User: The target is a leucine-rich repeat family protein from Rickettsia amblyommatis, and the binder is an antibody Fv.

Target sequence: MEILDLACNNLGVEGVQLLSNLLEHNETLTSINLAYNGIGIEGMDLLSKALRHNKVLSEINLNNNNIGYEGVSLLIKGLKANSTLDYIKLEYKLLWSSDTSMVSSK

Starting design: VH: EVQLVESGGGLIQPGGSLRLSCAASGLTLSNYAMHWVRQAPGKGLEWVSVLFYGDVAFYADSVKGRFTISRNNSKNTLYLQMNSLRAEDTAIYYCARAYDPRFDSWGQGTLVTVSS VL: DIQMTQSPSSVSASVGDRVTITCRASQGIYDELAWYQQKPGKAPQLLIYAASTLQSGVPPRFSGSGSGTDFTLTITSLQPEDFASYYCQQVMRILRLTFGGGTKVEIK

Predicted structure:
């Protein structure tokens, strides 16, 4: 079992691009923590594409990365091609809900 | 108040098809991951399918390729199209909303009986 | 898939009794477990989530404990309305949710 903890490293899109290259060729890491890294929607798109090639990673923590419901949708699309990722730590409100606005009442 | 009301169940022969409906009020279905859960008579609960708010669906192995989950946003209604039905698909089918790490809203269910 | 094994499958009890139900996961699920109550002819209702957090409106006689693979639901003083079936559910693998087989609590 190999674990990489990169929480709170301000990776941004550029850091995520480097990480995505690592994940595409990953043969050892089973768990990675990316919480609090400013991944955003663009970073999530890169990561989602890399996860399609994942054959080893089983756990990922994406808490607090400003990915929104669009970023979650990109992640979920990536998971259709992925059969090994068992645990995704993410704000459950984002996983289960896209309700980010209040509709004014009449 | 959130209300989920299933309909469309009934008696069908093996190999047949049914479409279940889950009409929602008090929530906008397109904003939530929506699930189908079933319960065979006298048995426990079995997860069947989820439709995420980005229209990506996942299925239990037991129904994959035969069942299709979908949603009509203008009618605020979730569907489960069930094809190639088998006796082991006999169950009460519930629709449920997942919110945070739990299923907090359930319909009352609709019975599907698959029998010759 | 993560298999959830509940025991016992049924228990006969009297009002006022302490009832303990266990749920074992086939692999570690941290605290990602929920408990549901289902009365005859009704849909399930949430009791506990995150292994030990009571859902709003649930009486304090219900409690949950455990982490990893072994979890327990306890009713400290059984009431007439508690005669029902109880199910655990793992929510760690969000794309393949699974329930325990259930425990029926019956009047003695």
């Amino acid at each position: 079992m190999e674990i990489l903890d990169l929480a709170c490293n301000n990776l941004g899109v550029e850091g995520v691009q480097l990480l995505s290259n690592l994940l595409e060729h990953n043969e050892t890491l089973t768990s990675i923590n990316l919480a609090y890294n400013g991944i955003g929607i663009e970073g999530m798109d890169l990561l989602s594409k890399a996860l399609r090639h994942n054959k080893v990673l089983s756990e990922i923590n994406l808490n607090n990365n400003n990915i929104g419901y669009e970023g979650v949708s990109l992640l979920i699309k990536g998971l259709k091609a992925n059969s090994t990722l068992d645990y995704i730590k993410l704000e459950y409100k984002l996983l289960w809900s896209s309700d980010t606005s209040m509709v004014s009442s009449k | 108040e959130v209300q989920l009301v299933e309909s469309g169940g009934g008696l069908i022969q093996p190999g047949g098809s049914l479409r279940l409906s889950c009409a929602a009020s008090g929530l906008t279905l397109s904003n939530y991951a929506m699930h189908w859960v079933r319960q065979a008579p006298g048995k426990g609960l079995e997860w069947v399918s989820v439709l995420f708010y980005g229209d990506v669906a996942f299925y239990a192995d037991s129904v994959k390729g035969r069942f299709t989950i979908s949603r009509n946003n203008s009618k605020n209604t979730l569907y489960l199209q069930m094809n190639s039905l088998r006796a082991e698909d006999t169950a009460i089918y519930y629709c449920a909303r997942a919110y945070d790490p739990r299923f907090d809203s359930w319909g009352q269910g609709t019975l599907v009986t698959v029998s010759s | 898939d993560i298999q959830m094994t509940q025991s016992p499958s049924s228990v006969s009890a009297s009002v006022g009794d302490r009832v303990t139900i266990t749920c074992r996961a086939s692999q570690g699920i941290y605290d990602e477990l929920a408990w549901y109550q289902q009365k005859p002819g009704k849909a399930p209702q949430l009791l506990i989530y995150a292994a030990s957090t009571l859902q709003s409106g649930v009486p304090p006689r219900f409690s949950g404990s455990g982490s990893g693979t072994d979890f327990t639901l306890t009713i400290t003083s059984l009431q007439p309305e508690d005669f029902a079936s109880y199910y655990c559910q793992q929510v760690m693998r969000i794309l393949r949710l699974t329930f325990g087989g259930g425990t029926k609590v019956e009047i003695k």

Where is the site?

Advisor: It spans the target's helical face from Y69 to K80, the loop and strand from N82 to I88, and the stretch around W96. Every structure and binding effect here comes from a model's assessment of the predicted interface, not from measurement. Numbering is sequential along each chain; binder residues carry VH or VL, and all others are the target's.

User: The first trial is VH G54P + VL L95R. VH G54, in CDR-H2, only grazes S73, and VL L95, in CDR-L3, rests on L79. What happens?

Advisor: The pair is predicted to be beneficial and becomes the working design. The proline lies against S73 and I76. The arginine hydrogen-bonds to the backbone of L79, N82 and L85 and forms a salt bridge with D86. Its guanidinium group plausibly suits the loop's carbonyls, while proline may stiffen CDR-H2, but their contributions cannot be separated.

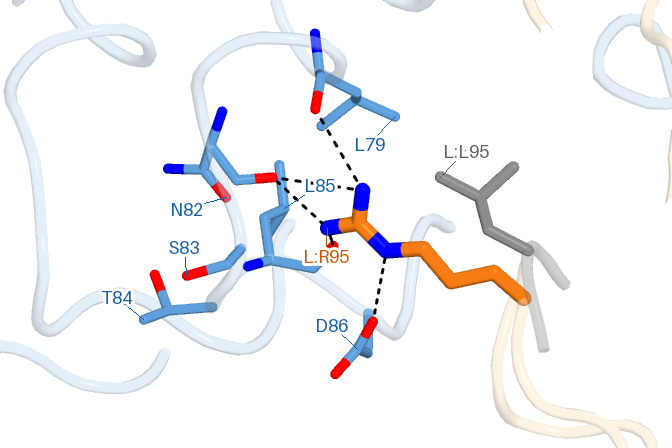
VL L95R beside target L79 and N82 to D86, with the old side chain gray, the new one orange and target residues blue. In every panel, a dashed line is a polar contact in that particular model; some don't hold up in repeat predictions, and the text doesn't count them.

User: What about VL E32V + VL R95L? VL E32, in CDR-L1, hydrogen-bonds to Y87, and VL R95 holds that target loop.

Advisor: This is computed to be strongly unfavorable. The model cannot place the variant reliably, but both swaps remove side-chain hydrogen bonding, a likely cause.

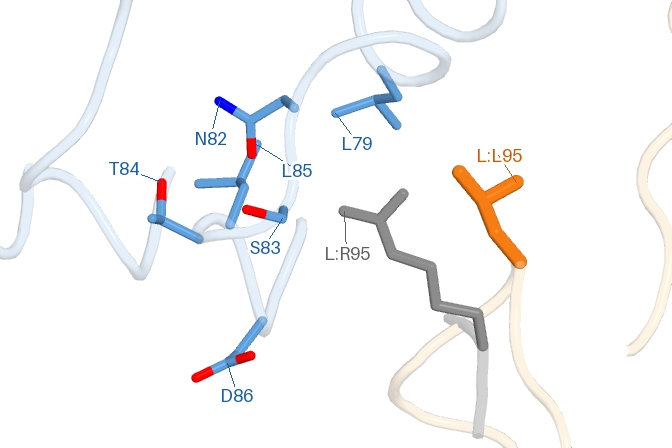
VL R95L with target L79 and N82 to D86.

User: Next is VH F52T + VH P54R + VH D100E + VH P101V. VH F52 touches I76 and W96, and VH P54 the helix. In CDR-H3, VH D100 pairs with K93 and VH P101 meets W96.

Advisor: The calculation heavily disfavors it. The threonine only brushes I76, the arginine keeps the helix contacts, the glutamate moves to target Y92 and the valine to K93. Reduced cover on W96 and the lost charge pairing may both contribute.

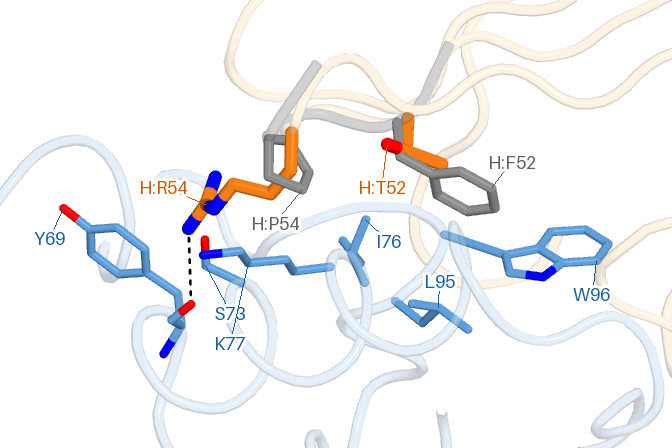
VH P54R + VH F52T near target S73, I76 and W96.

User: And VH N31Q + VL E32M + VL S56W + VL R95I? VH N31, in CDR-H1, bonds to S98, VL E32 to Y87 and VL R95 to the loop. VL S56 makes no lasting contact.

Advisor: These are predicted to diminish binding sharply. The glutamine keeps the backbone bond to S98, and the tryptophan stays off the target. Methionine and isoleucine touch Y87 and L79 respectively without hydrogen bonds, suggesting that nonpolar contact is a poor substitute there.

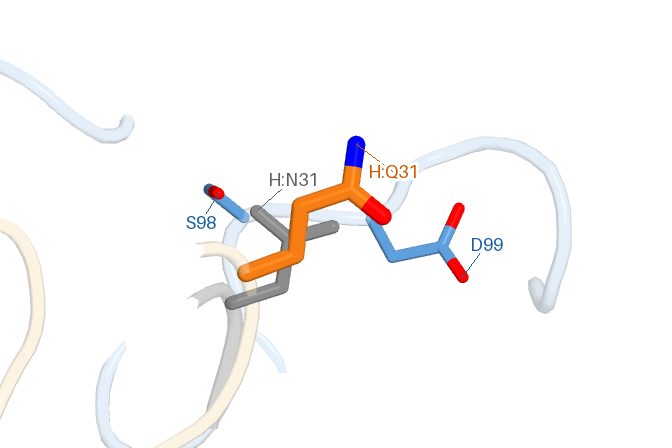
VH N31Q beside target S98 and D99.

User: How does VH F52I + VH Y53V fare? VH F52 covers I76 and W96. VH Y53 sits among Y69, V72 and W96 to S98, bonding to the L94 backbone.

Advisor: It is predicted to be deleterious. The isoleucine retains only W96, and the valine just skims I76 and S98. Short, branched side chains probably cannot fill the space between the helix and W96.

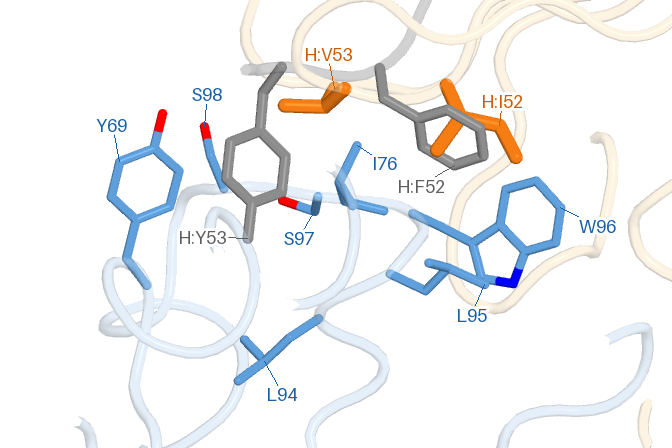
VH Y53V + VH F52I among target Y69, I76 and L94 to S98.

User: Consider VH Y53W + VH A98M + VH S105P + VL M92Y. VH Y53 occupies that space, VH A98 touches W96, VH S105 has no stable partner, and VL M92 leans on Y87.

Advisor: This set is predicted to boost binding and joins the working design. The tryptophan extends to S73 and I76 and bonds to the L95 backbone. The methionine stays on W96, the proline makes no steady contact, and the tyrosine keeps Y87 while hydrogen-bonding to E59. Larger aromatics with hydrogen-bond donors may fit better, though no swap is isolated. VL R95 loses its D86 salt bridge, so that bridge seems dispensable.

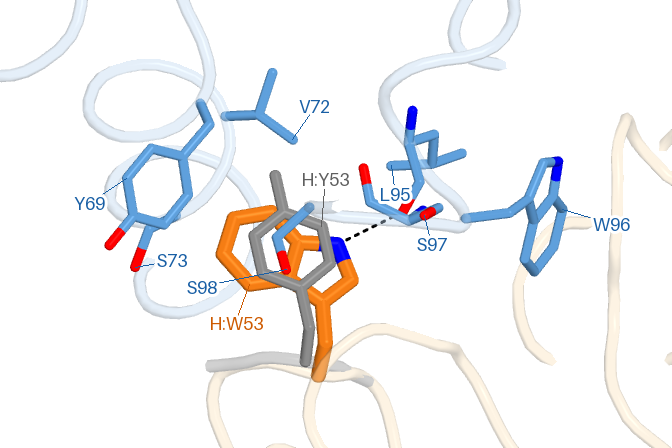
VH Y53W among target Y69, V72, S73 and L95 to S98.

User: What of VH D55G + VH P101V? VH D55 has no regular contact, while VH P101 now touches K93 and W96.

Advisor: The pair is predicted to be neutral and is not kept. The valine shifts to target Y92 while VH W53 picks up W96, perhaps an even exchange.

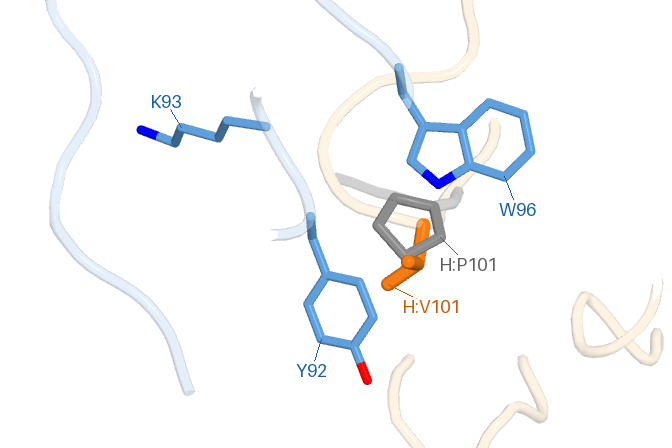
VH P101V near target Y92, K93 and W96.

User: Suppose the trial is VH P101V + VL E32V, changing the same proline and the glutamate bonded to Y87.

Advisor: That is computed to be highly unfavorable. VH V101 again meets target Y92, and VL V32 touches Y87 but cannot hydrogen-bond to it. Since VH P101V is tolerated in the previous pairing, the glutamate's loss is the likelier cause.

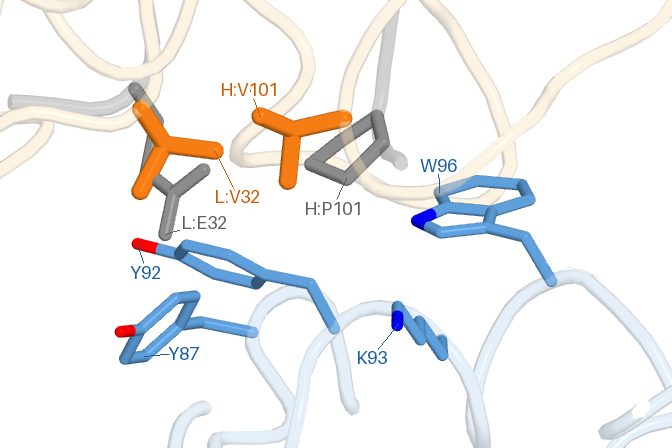
VL E32V + VH P101V with target Y87, Y92, K93 and W96.

User: Then comes VH P54R + VH Y99F + VH D100L + VL R93T. The old VH residues touch the helix, M102 and K93 respectively, and VL R93 forms a salt bridge with D86.

Advisor: It is predicted to be severely deleterious, and no dependable structure emerges. Removing the charges facing K93 and D86 could be responsible, but there are no contacts to check that against.

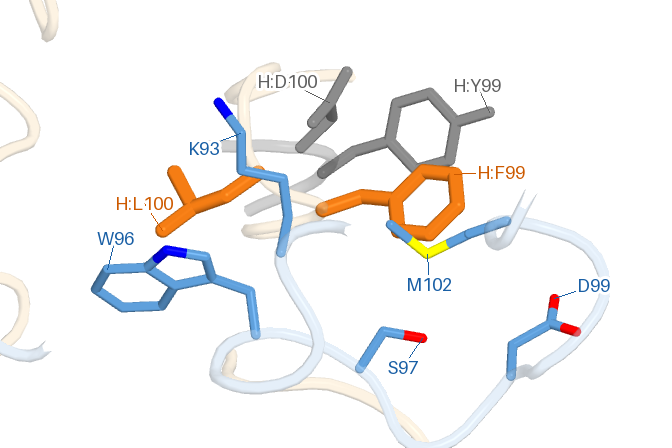
VH Y99F + VH D100L overlaid on the working design's pose, near target K93, W96 and M102.

User: What about VH V56Y + VL Y30R? VH V56 lies on I76, K77 and K80. VL Y30 bonds to E59 and touches Y87.

Advisor: The calculation disfavors them. The new tyrosine keeps the same helix partners, and the arginine forms a salt bridge with E59 while still touching Y87. However, VL E32 loses its hydrogen bond to Y87, which may outweigh the new charge pair.

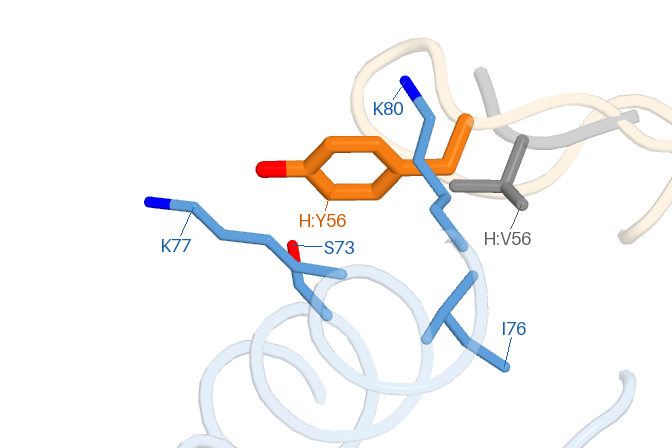
VH V56Y against target S73, I76, K77 and K80.

User: And VH Y32M + VH P54H? VH Y32 touches S97 and hydrogen-bonds to D99, and VH P54 sits on S73 and I76.

Advisor: They are predicted to diminish binding. The methionine keeps S97 but loses D99, while the histidine bonds to S73 and trades I76 for K77. The new bond apparently does not repay the loss of the tyrosine's hydroxyl and the proline's fit.

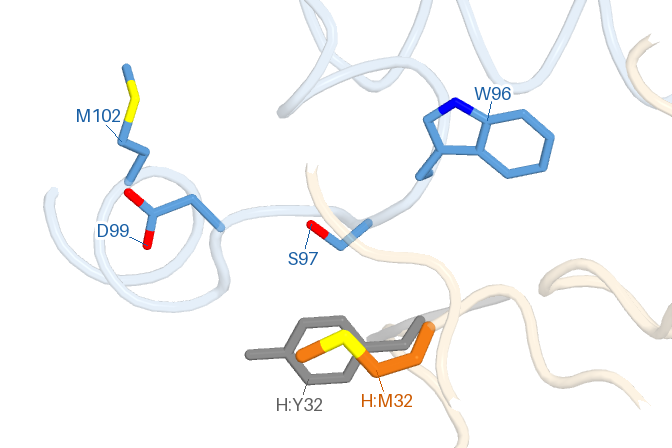
VH Y32M near target W96, S97, D99 and M102.

User: How about VH Y32L + VL R93Y, replacing the tyrosine bonded to D99 and the arginine paired with D86?

Advisor: This is strongly disfavored by the calculation. The leucine makes only glancing contact with W96, S97 and V103, and the new tyrosine meets D86 without a complementary charge. CDR-H2 also loses helix contacts. Both target aspartates seem to prefer their earlier partners.

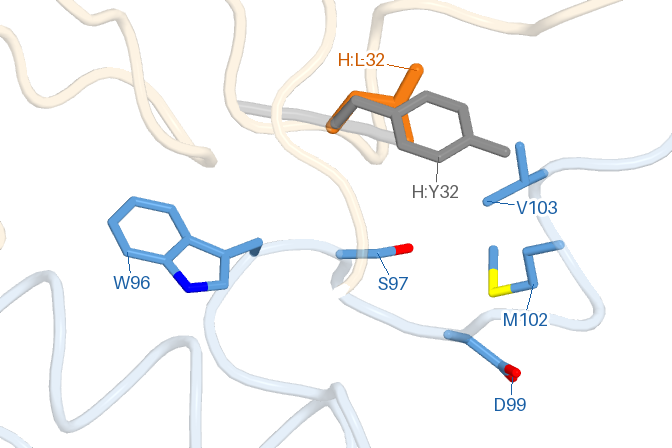
VH Y32L near target W96, S97, D99 and V103.

User: Next is VH G26D + VH D55G, in CDR-H1 and CDR-H2. Neither old residue touches the target consistently.

Advisor: The pair is computed to be favorable and enters the working design. The new residues make no steady contact either, although VH W53 gains W96 and VH D100 gains a hydrogen bond to S104. Direct contacts do not explain the result; loop shape might.

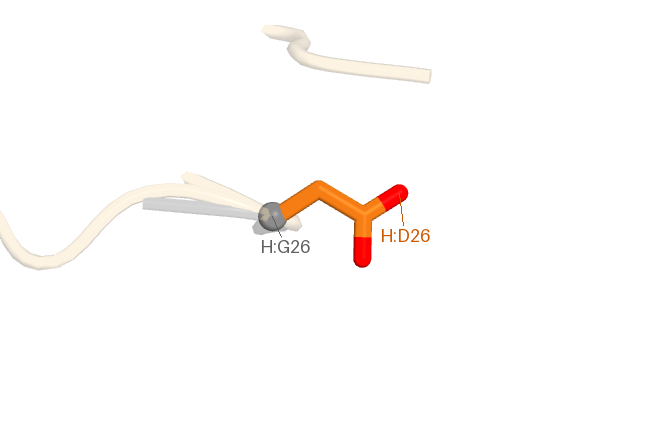
VH G26D, with no target residue near enough to draw.

User: What does VH W53L + VL Y92S do? VH W53 reaches from the helix to S98 and bonds to the L94 and L95 backbone. VL Y92 engages E59 and Y87.

Advisor: It is predicted to be deleterious. The leucine keeps only Y69, S97 and S98, while the serine loses E59 and scarcely reaches Y87. Both positions probably benefit from a large ring's reach.

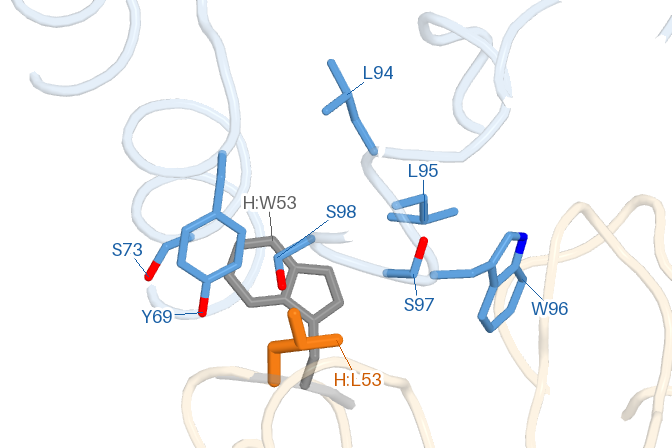
VH W53L among target Y69, S73 and L94 to S98.

User: Take VH F52E + VH W53M + VH P101M + VL R95Y. The old VH residues surround W96, and VL R95 bonds to N82 and L85.

Advisor: This is computed to be very unfavorable, with no trustworthy placement on the target. A charge beside nonpolar I76, L95 and W96 is plausibly costly, as is losing the arginine, but the blame cannot be divided.

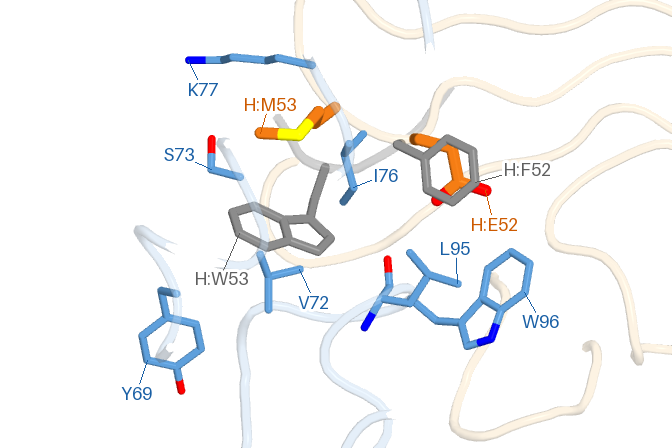
VH W53M + VH F52E overlaid on the working design's pose, near target Y69, I76, L95 and W96.

User: And VH S30G + VH V56P + VL R93H + VL R95K? VH S30 grazes S98, VH V56 lies along the helix, and the arginines hold D86 and the loop before it.

Advisor: These are predicted to diminish binding greatly. The glycine has no steady partner, the proline loses K80, and the histidine touches D86 without a salt bridge. The lysine keeps the backbone bonds to N82 and L85 but misses S83 and the N82 side chain. Even related residues may fail to reproduce arginine's broad, charged tip.

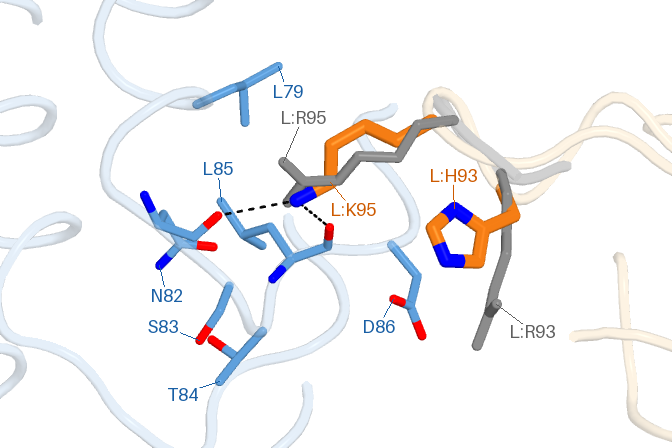
VL R95K + VL R93H beside target L79 and N82 to D86.

User: What about VH P54L + VL I94T? VH P54 touches S73 and I76. VL I94 nestles among L79, I88 and L95, its backbone bonded to that of D86.

Advisor: The calculation disfavors this by a wide margin. The leucine keeps the proline's partners. The threonine retains those nonpolar neighbors but loses the D86 bond. A hydroxyl probably suits that pocket poorly, and CDR-H2 may be looser without proline.

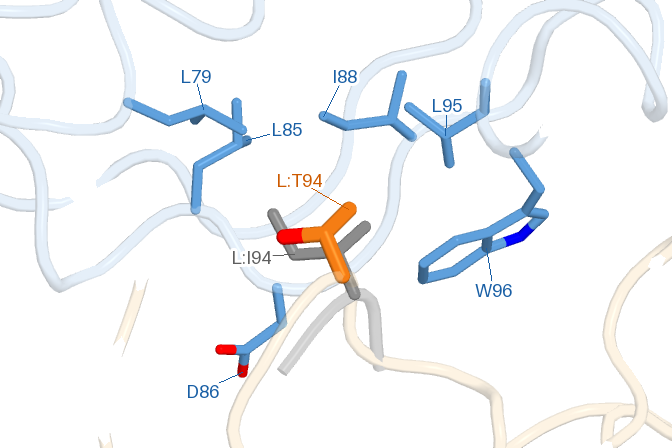
VL I94T among target L79, D86, I88 and L95.

User: How does VH W53Y + VL Y30N + VL E32Y + VL Y92V fare? VH W53 fills the space beside the helix, and the old VL residues cluster on Y87 and E59.

Advisor: It is computed to be unfavorable. VH Y53 lacks the contacts with V72, S73 and I76. VL N30 bonds to Y87 and VL V92 touches it, but neither reaches E59, and VL Y32 turns to target Y92. Less helix coverage and the missing E59 bonds are likely costs.

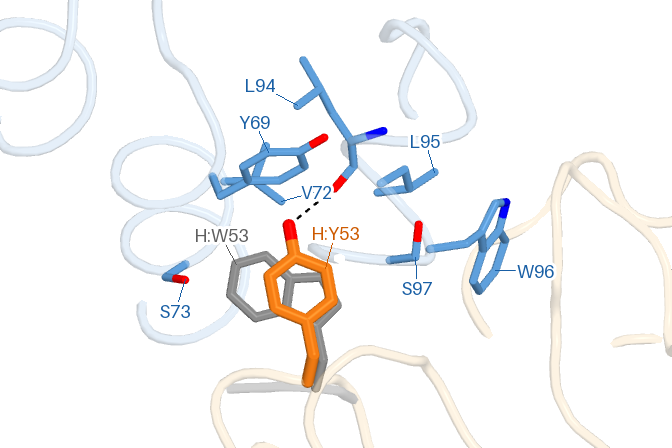
VH W53Y among target Y69, V72, S73 and L94 to S97.

User: Which design comes out best overall?

Advisor: It is the working design carrying VH G26D + VH Y53W + VH G54P + VH D55G + VH A98M + VH S105P + VL M92Y + VL L95R. The calculation strongly favors it over the start and is confident of its interface.

Final design: VH: EVQLVESGGGLIQPGGSLRLSCAASDLTLSNYAMHWVRQAPGKGLEWVSVLFWPGVAFYADSVKGRFTISRNNSKNTLYLQMNSLRAEDTAIYYCARMYDPRFDPWGQGTLVTVSS VL: DIQMTQSPSSVSASVGDRVTITCRASQGIYDELAWYQQKPGKAPQLLIYAASTLQSGVPPRFSGSGSGTDFTLTITSLQPEDFASYYCQQVYRIRRLTFGGGTKVEIK

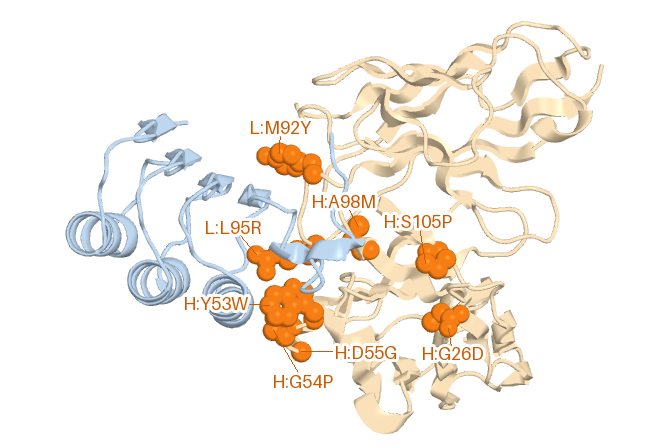
The whole final complex, with the target pale blue, the binder pale orange and side chains that differ from the start as orange spheres.

User: So what does this target want from a binder?

Advisor: The predictions favor large aromatics between the target helix and W96, namely VH F52 and VH W53, with compact VH P54 and VH V56 along the helix. Around the target loop, they favor arginine at VL 95 for backbone hydrogen bonds, arginine at VL 93 for D86, and nonpolar VL I94 between them. Hydrogen-bonding side chains complete the interface: VL E32 for Y87, VL Y30 and VL Y92 for E59, and VH Y32 for D99.

They disfavor shrinking the aromatics, putting polar groups at VH 52 or VL 94, and replacing VL E32 or either CDR-L3 arginine. Because every trial combines swaps, each single-position preference remains an inference.